Q: A phenylalanine on a strand, with an aspartate next door, marks the site on our target, a PLD phosphodiesterase domain-containing protein from the FCB group.

The target reads: MKISNASFLGVGIKPVFDGEYYPTIIQLIRSADHQCYCSIFIIDHNLKNDADLLVDQILIELANAKWRGVDVKLLIGGSRDNAQIRKTAILAAERAKKLALDYRLASASKNNSNHSKLVIVDNYVLTGSHNWSRGMFGEETQDSVLLENGALAVALTQYFTENWNKSEQHEYDVSL

The starting 67-residue minibinder reads: MKKKFKLSDKREKIFLELLADFLEELPKIADKSGDKDSPAYKAFLEILKSLSEVSEDFKKQYDKYVS

Folding the sequences together gives this model.
């Protein structure tokens, strides 16, 4: 499936504001043919109520893409210095593990947190201020851009892969 | 210029600032490699060219690279 050719200025670039993010990323993941790489600073899967089923649906769609044979990688950010953000990352990693996603936690380094909000699907890039949290469905100002450009997708895949390779694999303890 | 989405002046400013910030970062990636044939530099020029069709500020910036 092709992401809509409707573009903001007729140039393959579309603003994505506020609650527009959720339908945009769902359509993007469902359209994935070859790769779907997500580097997200906050994935807030475990809110105090059941209202945040939409974040879980994004994770389910990643698992569906993996079942279709798409190369799916999820790099979960977080913060070493903020206990709540770190706990949120651990809970997201637990869910990703249950969904059999290929995931890593970028926040293992003492000196750096991964603040990326980057989604690369085939030749599309979605990037900006949105986390995977209630904010992407709310009235707060959040802004992202969706771009269709092959050279950009290659460049940001290289950037993603550098961060992926620095991240913890097989040593992440999601039980705590 | 005809737009597919109507944006408030505030949202348009936010969007253009986001794009400008994004475009500022791509050449830094290319400069670190020292390779002007890199995908990052190619992406920078292609995106800037596209934006130059709809923004005078981006057109001025793009013209510096093609002149």
């Amino acid at each position: 499936m092709k992401i809509s050719n409707a573009s903001f200025l007729g140039v393959g670039i579309k603003p994505v504001f506020d609650g527009e993010y959720y339908p945009t990323i769902i359509q993007l993941i469902r359209s994935a043919d070859h790769q779907c790489y997500c580097s997200i600073f906050i994935i807030d899967h475990n809110l105090k109520n059941d209202a945040d089923l939409l974040v879980d649906q994004i994770l389910i769609e990643l698992a569906n893409a993996k079942w279709r044979g798409v190369d799916v990688k999820l790099l979960i950010g977080g913060s070493r210095d903020n206990a709540q953000i770190r706990k949120t990352a651990i809970l997201a990693a637990e869910r990703a593990k249950k969904l059999a996603l290929d995931y890593r936690l970028a926040s293992a380094s003492k000196n750096n947190s991964n603040h990326s909000k980057l989604v690369i699907v085939d030749n599309y890039v979605l990037t900006g201020s949105h986390n995977w949290s209630r904010g992407m469905f709310g009235e707060e100002t959040q802004d992202s851009v969706l771009l269709e450009n092959g050279a950009l997708a290659v460049a940001l895949t290289q950037y993603f892969t550098e961060n992926w390779n620095k991240s913890e694999q097989h040593e992440y303890d999601v039980s705590l | 210029m005809k737009k597919k989405f109507k944006l408030s002046d505030k949202r348009e400013k936010i969007f253009l600032e986001l794009l400008a910030d994004f475009l500022e970062e791509l050449p830094k990636i290319a400069d670190k490699s020292g390779d002007k044939d890199s995908p990052a530099y190619k992406a920078f020029l292609e995106i800037l060219k596209s934006l130059s069709e709809v923004s005078e500020d981006f057109k001025k910036q793009y013209d510096k690279y093609v002149s």

What are the answers based on?

A: Every structure and outcome comes from computational prediction, with nothing measured. Each round edits the baseline, the best binder so far.

Q: The first round makes R11H and L19M in the binder's first helix. R11 touches target F17 and forms a salt bridge with target D18, while L19 rests on target I13. What does this do to affinity?

A: It raises predicted affinity greatly, and both edits enter the baseline. H11 keeps F17 but gives up the salt bridge, M19 moves to target V145, and binder K32 pairs with target E162. Some packing is lost elsewhere, so the contacts don't readily explain so large a gain.

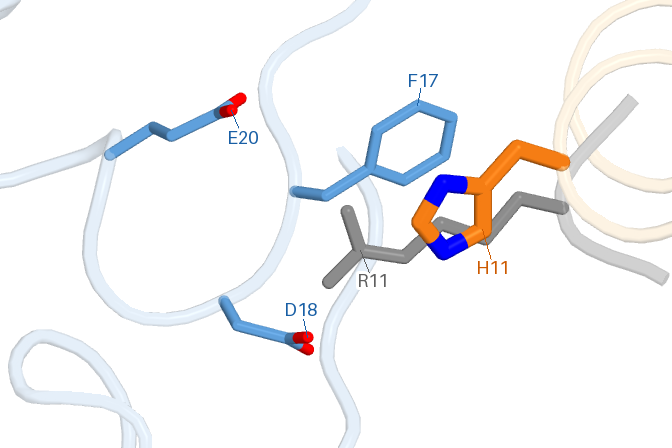
R11H near target F17, D18 and E20, with the old side chain gray, the new one orange and target residues blue. Throughout, dashed lines are the polar contacts of just the one model drawn; the description keeps to bonds found in a majority of the models.

Q: Next come F22V and E53L. Binder F22 lies against target T127 and L152, and E53 grazes target V11. If built, would this variant beat the baseline?

A: Probably not; it is predicted to fall short. V22 has no lasting contact, and L53 still only grazes V11. Valine is likely too short to fill the ring's space.

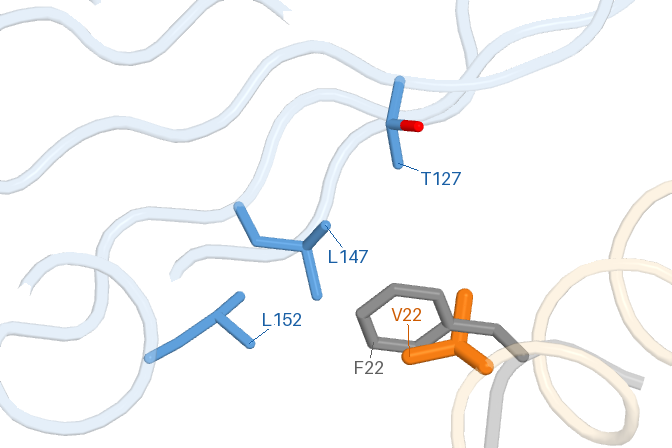
F22V with target T127, L147 and L152.

Q: In the binder's second helix, K42 touches target A151 and E46 hydrogen-bonds to target N149. Predict how K42M with E46Y affects complex formation.

A: It is predicted to be strongly disfavoured. The binder can't be placed reliably, so new contacts are unknown. A bulky tyrosine may fit poorly here, but this round can't separate the edits.

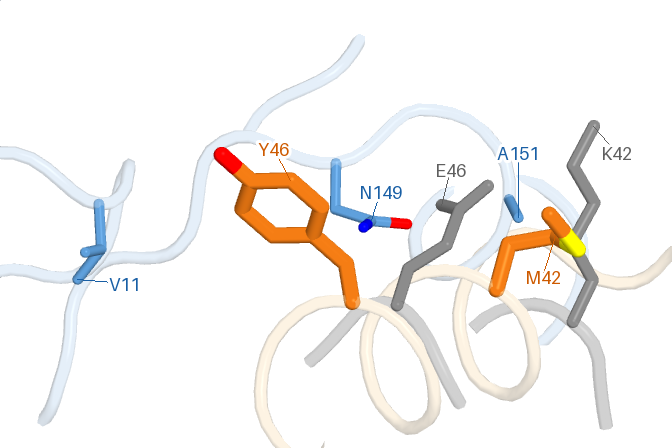
E46Y and K42M, laid onto the earlier pose, with target V11, N149 and A151.

Q: Binder F15 sits on target L9, I13 and P15, and binder L26 on target L152. What do F15W and L26V do to affinity?

A: They sharply reduce predicted affinity, again leaving the placement uncertain. Tryptophan may be too wide for its slot, or valine too short and too poor a helix former.

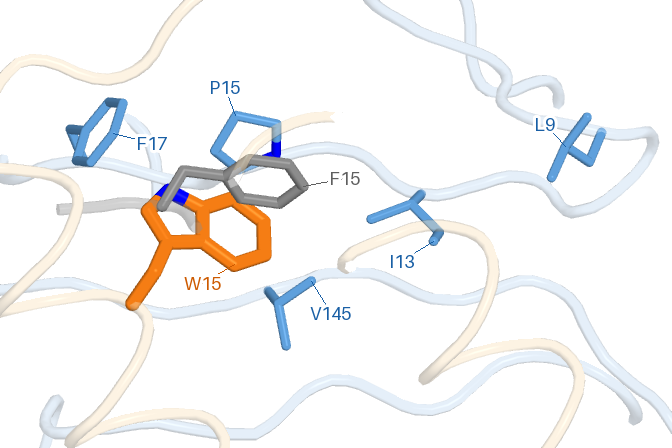
F15W with target L9, I13, P15, F17 and V145.

Q: Binder I14 touches target F17 and D143, while P27 has no regular partner. Would a variant with I14R and P27K bind better?

A: Most likely yes, by the prediction, and it becomes the baseline. R14 keeps those contacts and adds salt bridges to target D18 and D143, though binder K32 loses its own. Arginine seems suited to this spot, laying its long stem on the ring and its charge between the acids. K27 stays off the target, but removing a proline may steady the helix.

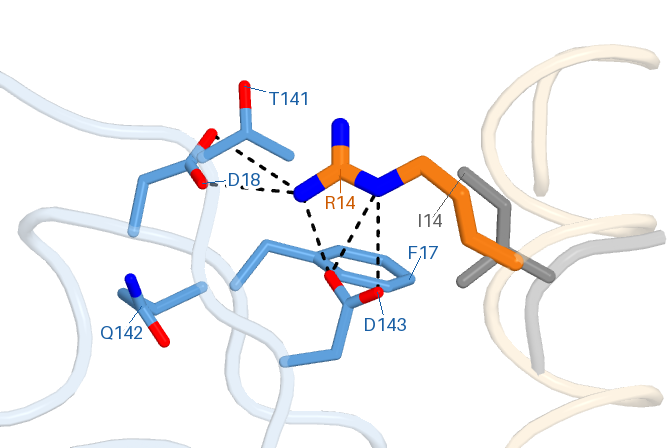
I14R with target F17, D18, T141, Q142 and D143.

Q: Binder K6, in the opening loop, has no stable contact, and E46 still hydrogen-bonds to target N149. How should K6E with E46L affect complex formation?

A: It is predicted to be essentially unaffected, so the baseline stays. E6 remains free, while L46 trades the hydrogen bond for packing on target L9 and V11. The trade may be about even.

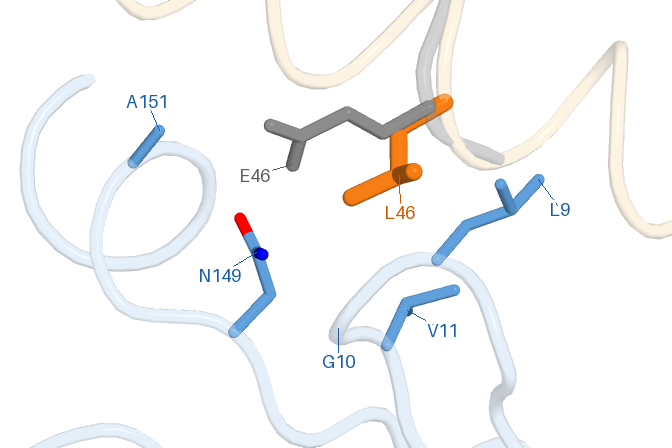
E46L with target L9, G10, V11, N149 and A151.

Q: Neither K4 nor K6 of the binder holds on to the target. What do K4R and K6R do to affinity?

A: They leave predicted affinity about where it is, and neither is kept. The arginines preserve the charge and find no partner either.

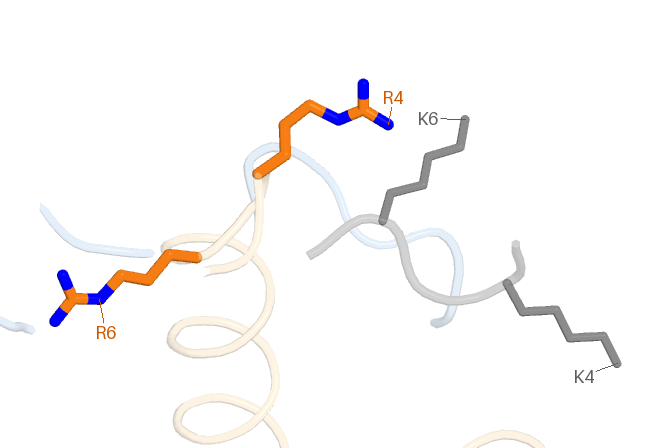
K4R and K6R, with the old binder laid onto the new pose and no target residue close enough to draw.

Q: Binder R14 lies on target F17 and bridges D18 and D143, and binder P39 touches target V154 and A155. Would R14I with P39L outdo the baseline?

A: Probably not; binding is expected to weaken. I14 keeps the packing without the salt bridges, and L39 shifts to target A151 and V154. That supports a role for the arginine's charge, though P39L may share the blame.

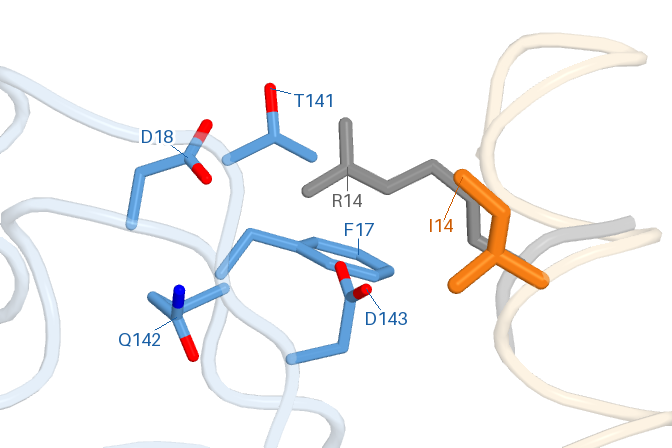
R14I with target F17, D18, T141, Q142 and D143.

Q: Now take K4R with K42M. Binder K4 is free, and K42 rests on target A151. What is the forecast for complex formation?

A: No real change is predicted, and the baseline stands. R4 stays free and M42 still touches A151, so a long nonpolar stem appears sufficient. This makes E46Y the likelier cause of the earlier drop with K42M.

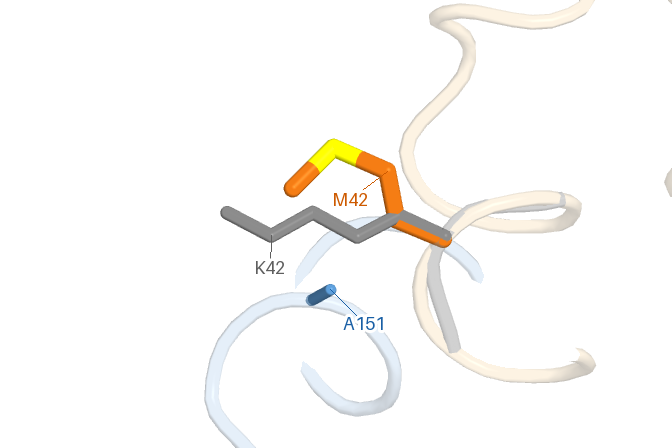
K42M with target A151.

Q: Binder A43 sits against target A151 and L152, and I47 against target L147 and L152. What happens to affinity with A43V and I47S?

A: Predicted affinity falls steeply. V43 keeps its partners, but S47 merely brushes target V11. The binder shifts, and its opening loop loses contacts. Serine probably leaves a hydrophobic gap, and valine may crowd a close approach.

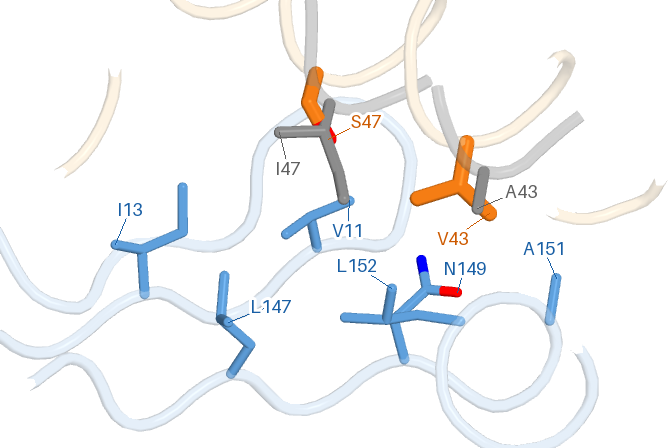
A43V and I47S with target V11, I13, L147, N149, A151 and L152.

Q: Binder L18 lies along target D143, S144 and V145, and I47 meets the same target leucines as before. Would L18T with I47G come out ahead?

A: Probably not; it is predicted to fall far behind. T18 keeps its neighbours, G47 holds nothing, and the binder shifts, with its second helix losing target A151 and N149. Losing isoleucine's bulk is again a plausible cause, though threonine may contribute.

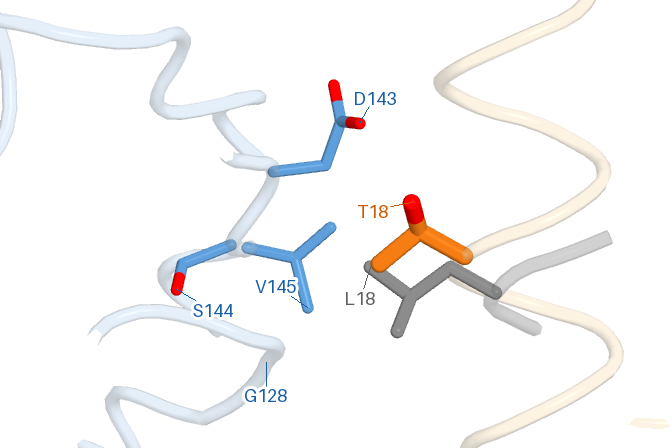
L18T with target G128, D143, S144 and V145.

Q: Binder L26 contacts target L152, and K42 contacts target A151. Predict complex formation with L26P and K42G.

A: It is predicted to be heavily disfavoured. Neither new residue keeps its contact, and binder I29 leaves target Y159. Proline and glycine both tend to destabilize helices, so the damage may extend to the fold.

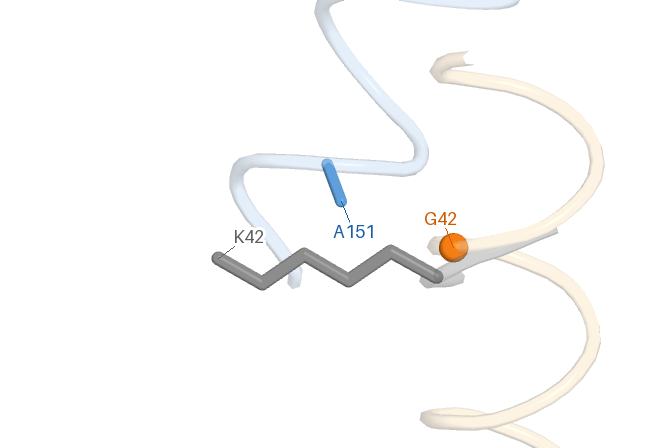
K42G with target A151.

Q: In the binder's loop, K6 is free and L7 touches target P15 and F17. What do K6Q and L7W do to affinity?

A: Predicted affinity holds about level, so neither carries forward. Q6 stays free, while W7 keeps P15 and exchanges F17 for target F8 and L9. The loop seems to have room for a large ring.

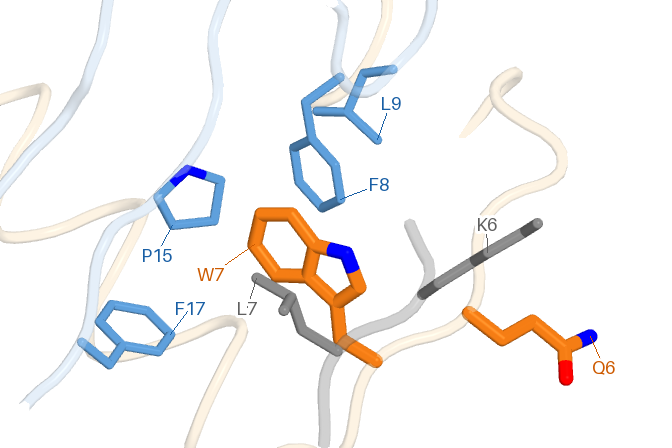
L7W and K6Q with target F8, L9, P15 and F17.

Q: Binder A43 nestles against target A151 and L152, while L51 skims target L9 and I13. Would A43E with L51Q beat the baseline?

A: Probably not; the prediction is much weaker binding. E43 keeps the same neighbours and Q51 touches I13, but binder P39 leaves target V154 and A155. A larger, charged residue on that nonpolar patch may push the helix away, and glutamine could also loosen the binder's own packing.

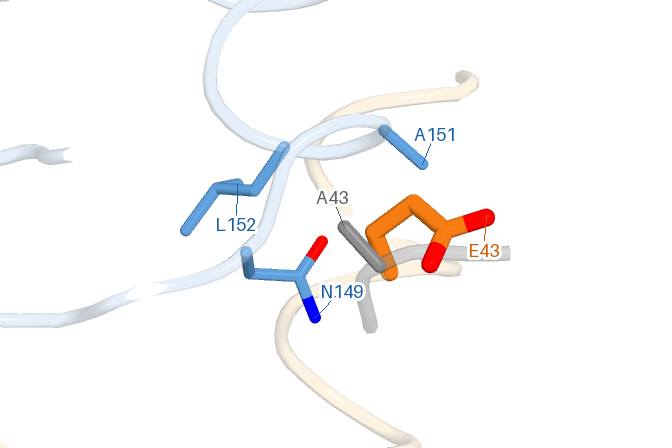
A43E with target N149, A151 and L152.

Q: Consider L7M and L51N, with binder L7 on target P15 and F17, and L51 just reaching target L9 and I13. How does complex formation respond?

A: It is predicted to be disfavoured. M7 retains only P15, and N51 scarcely reaches I13. Since W7 also loses F17 at no evident cost, the polar residue at 51 is the more natural suspect.

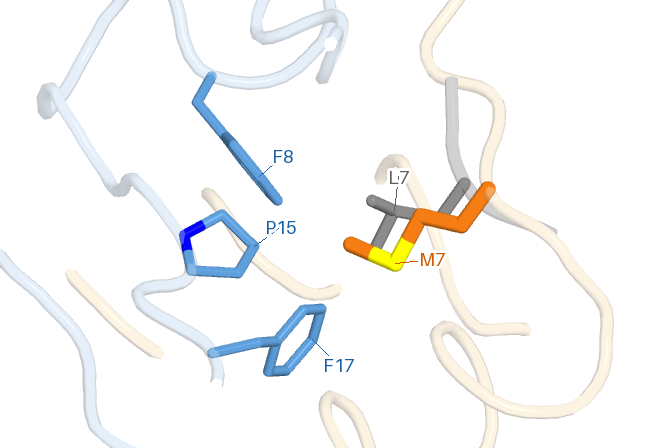
L7M with target F8, P15 and F17.

Q: Binder L7 again starts on target P15 and F17, and F15 on target L9, I13 and P15. What do L7Y and F15Y do to affinity?

A: They leave predicted affinity roughly unchanged, and the baseline remains. Both tyrosines keep the old partners and add target F8, and Y15 hydrogen-bonds to the backbone of target G10. The cost of shedding water from the hydroxyls may offset those gains.

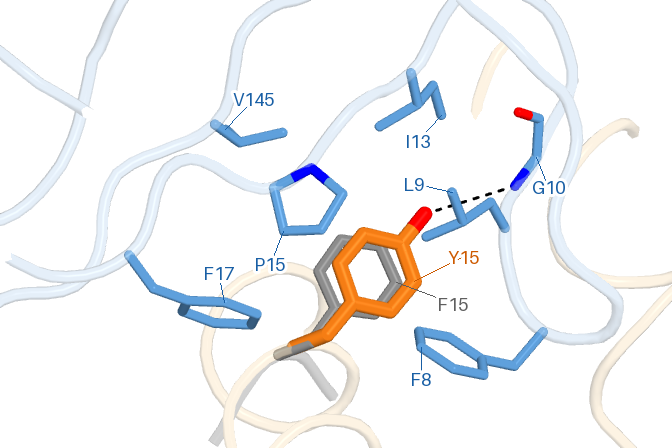
F15Y with target F8, L9, G10, I13, P15, F17 and V145.

Q: Which design is best overall?

A: The one carrying R11H, I14R, L19M and P27K. It is predicted to bind far better than the start, with a confidently modelled interface.

Its sequence is: MKKKFKLSDKHEKRFLELMADFLEELKKIADKSGDKDSPAYKAFLEILKSLSEVSEDFKKQYDKYVS

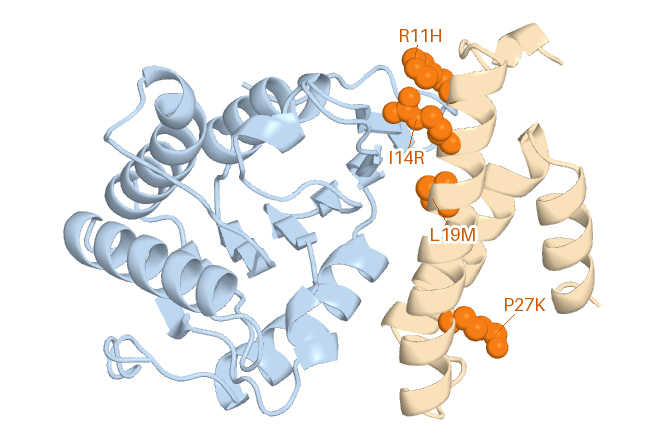
The final complex, with the target pale blue, the binder pale orange and side chains that differ from the start as orange spheres.

Q: What does this target want from a binder?

A: The predictions favour a hydrophobic face on two intact helices, though paired edits leave individual credit uncertain. That means phenylalanine or tyrosine at binder 15 over target I13 and P15, leucine at 18 along target D143 to V145, and substantial nonpolar side chains at 22, 26 and 47 around target L152. Small alanine suits 43, and leucine suits 51.

At the acidic edge they favour arginine at binder 14, reaching target D18 and D143, in a design with histidine at 11 and methionine at 19. Binder positions 4 and 6 tolerate polar swaps, 7 accepts large rings, 42 methionine and 46 leucine.

They argue against shrinking the hydrophobic residues, enlarging 43, making 51 polar, or putting proline or glycine within the helices. Tryptophan at 15 and tyrosine at 46 also look risky.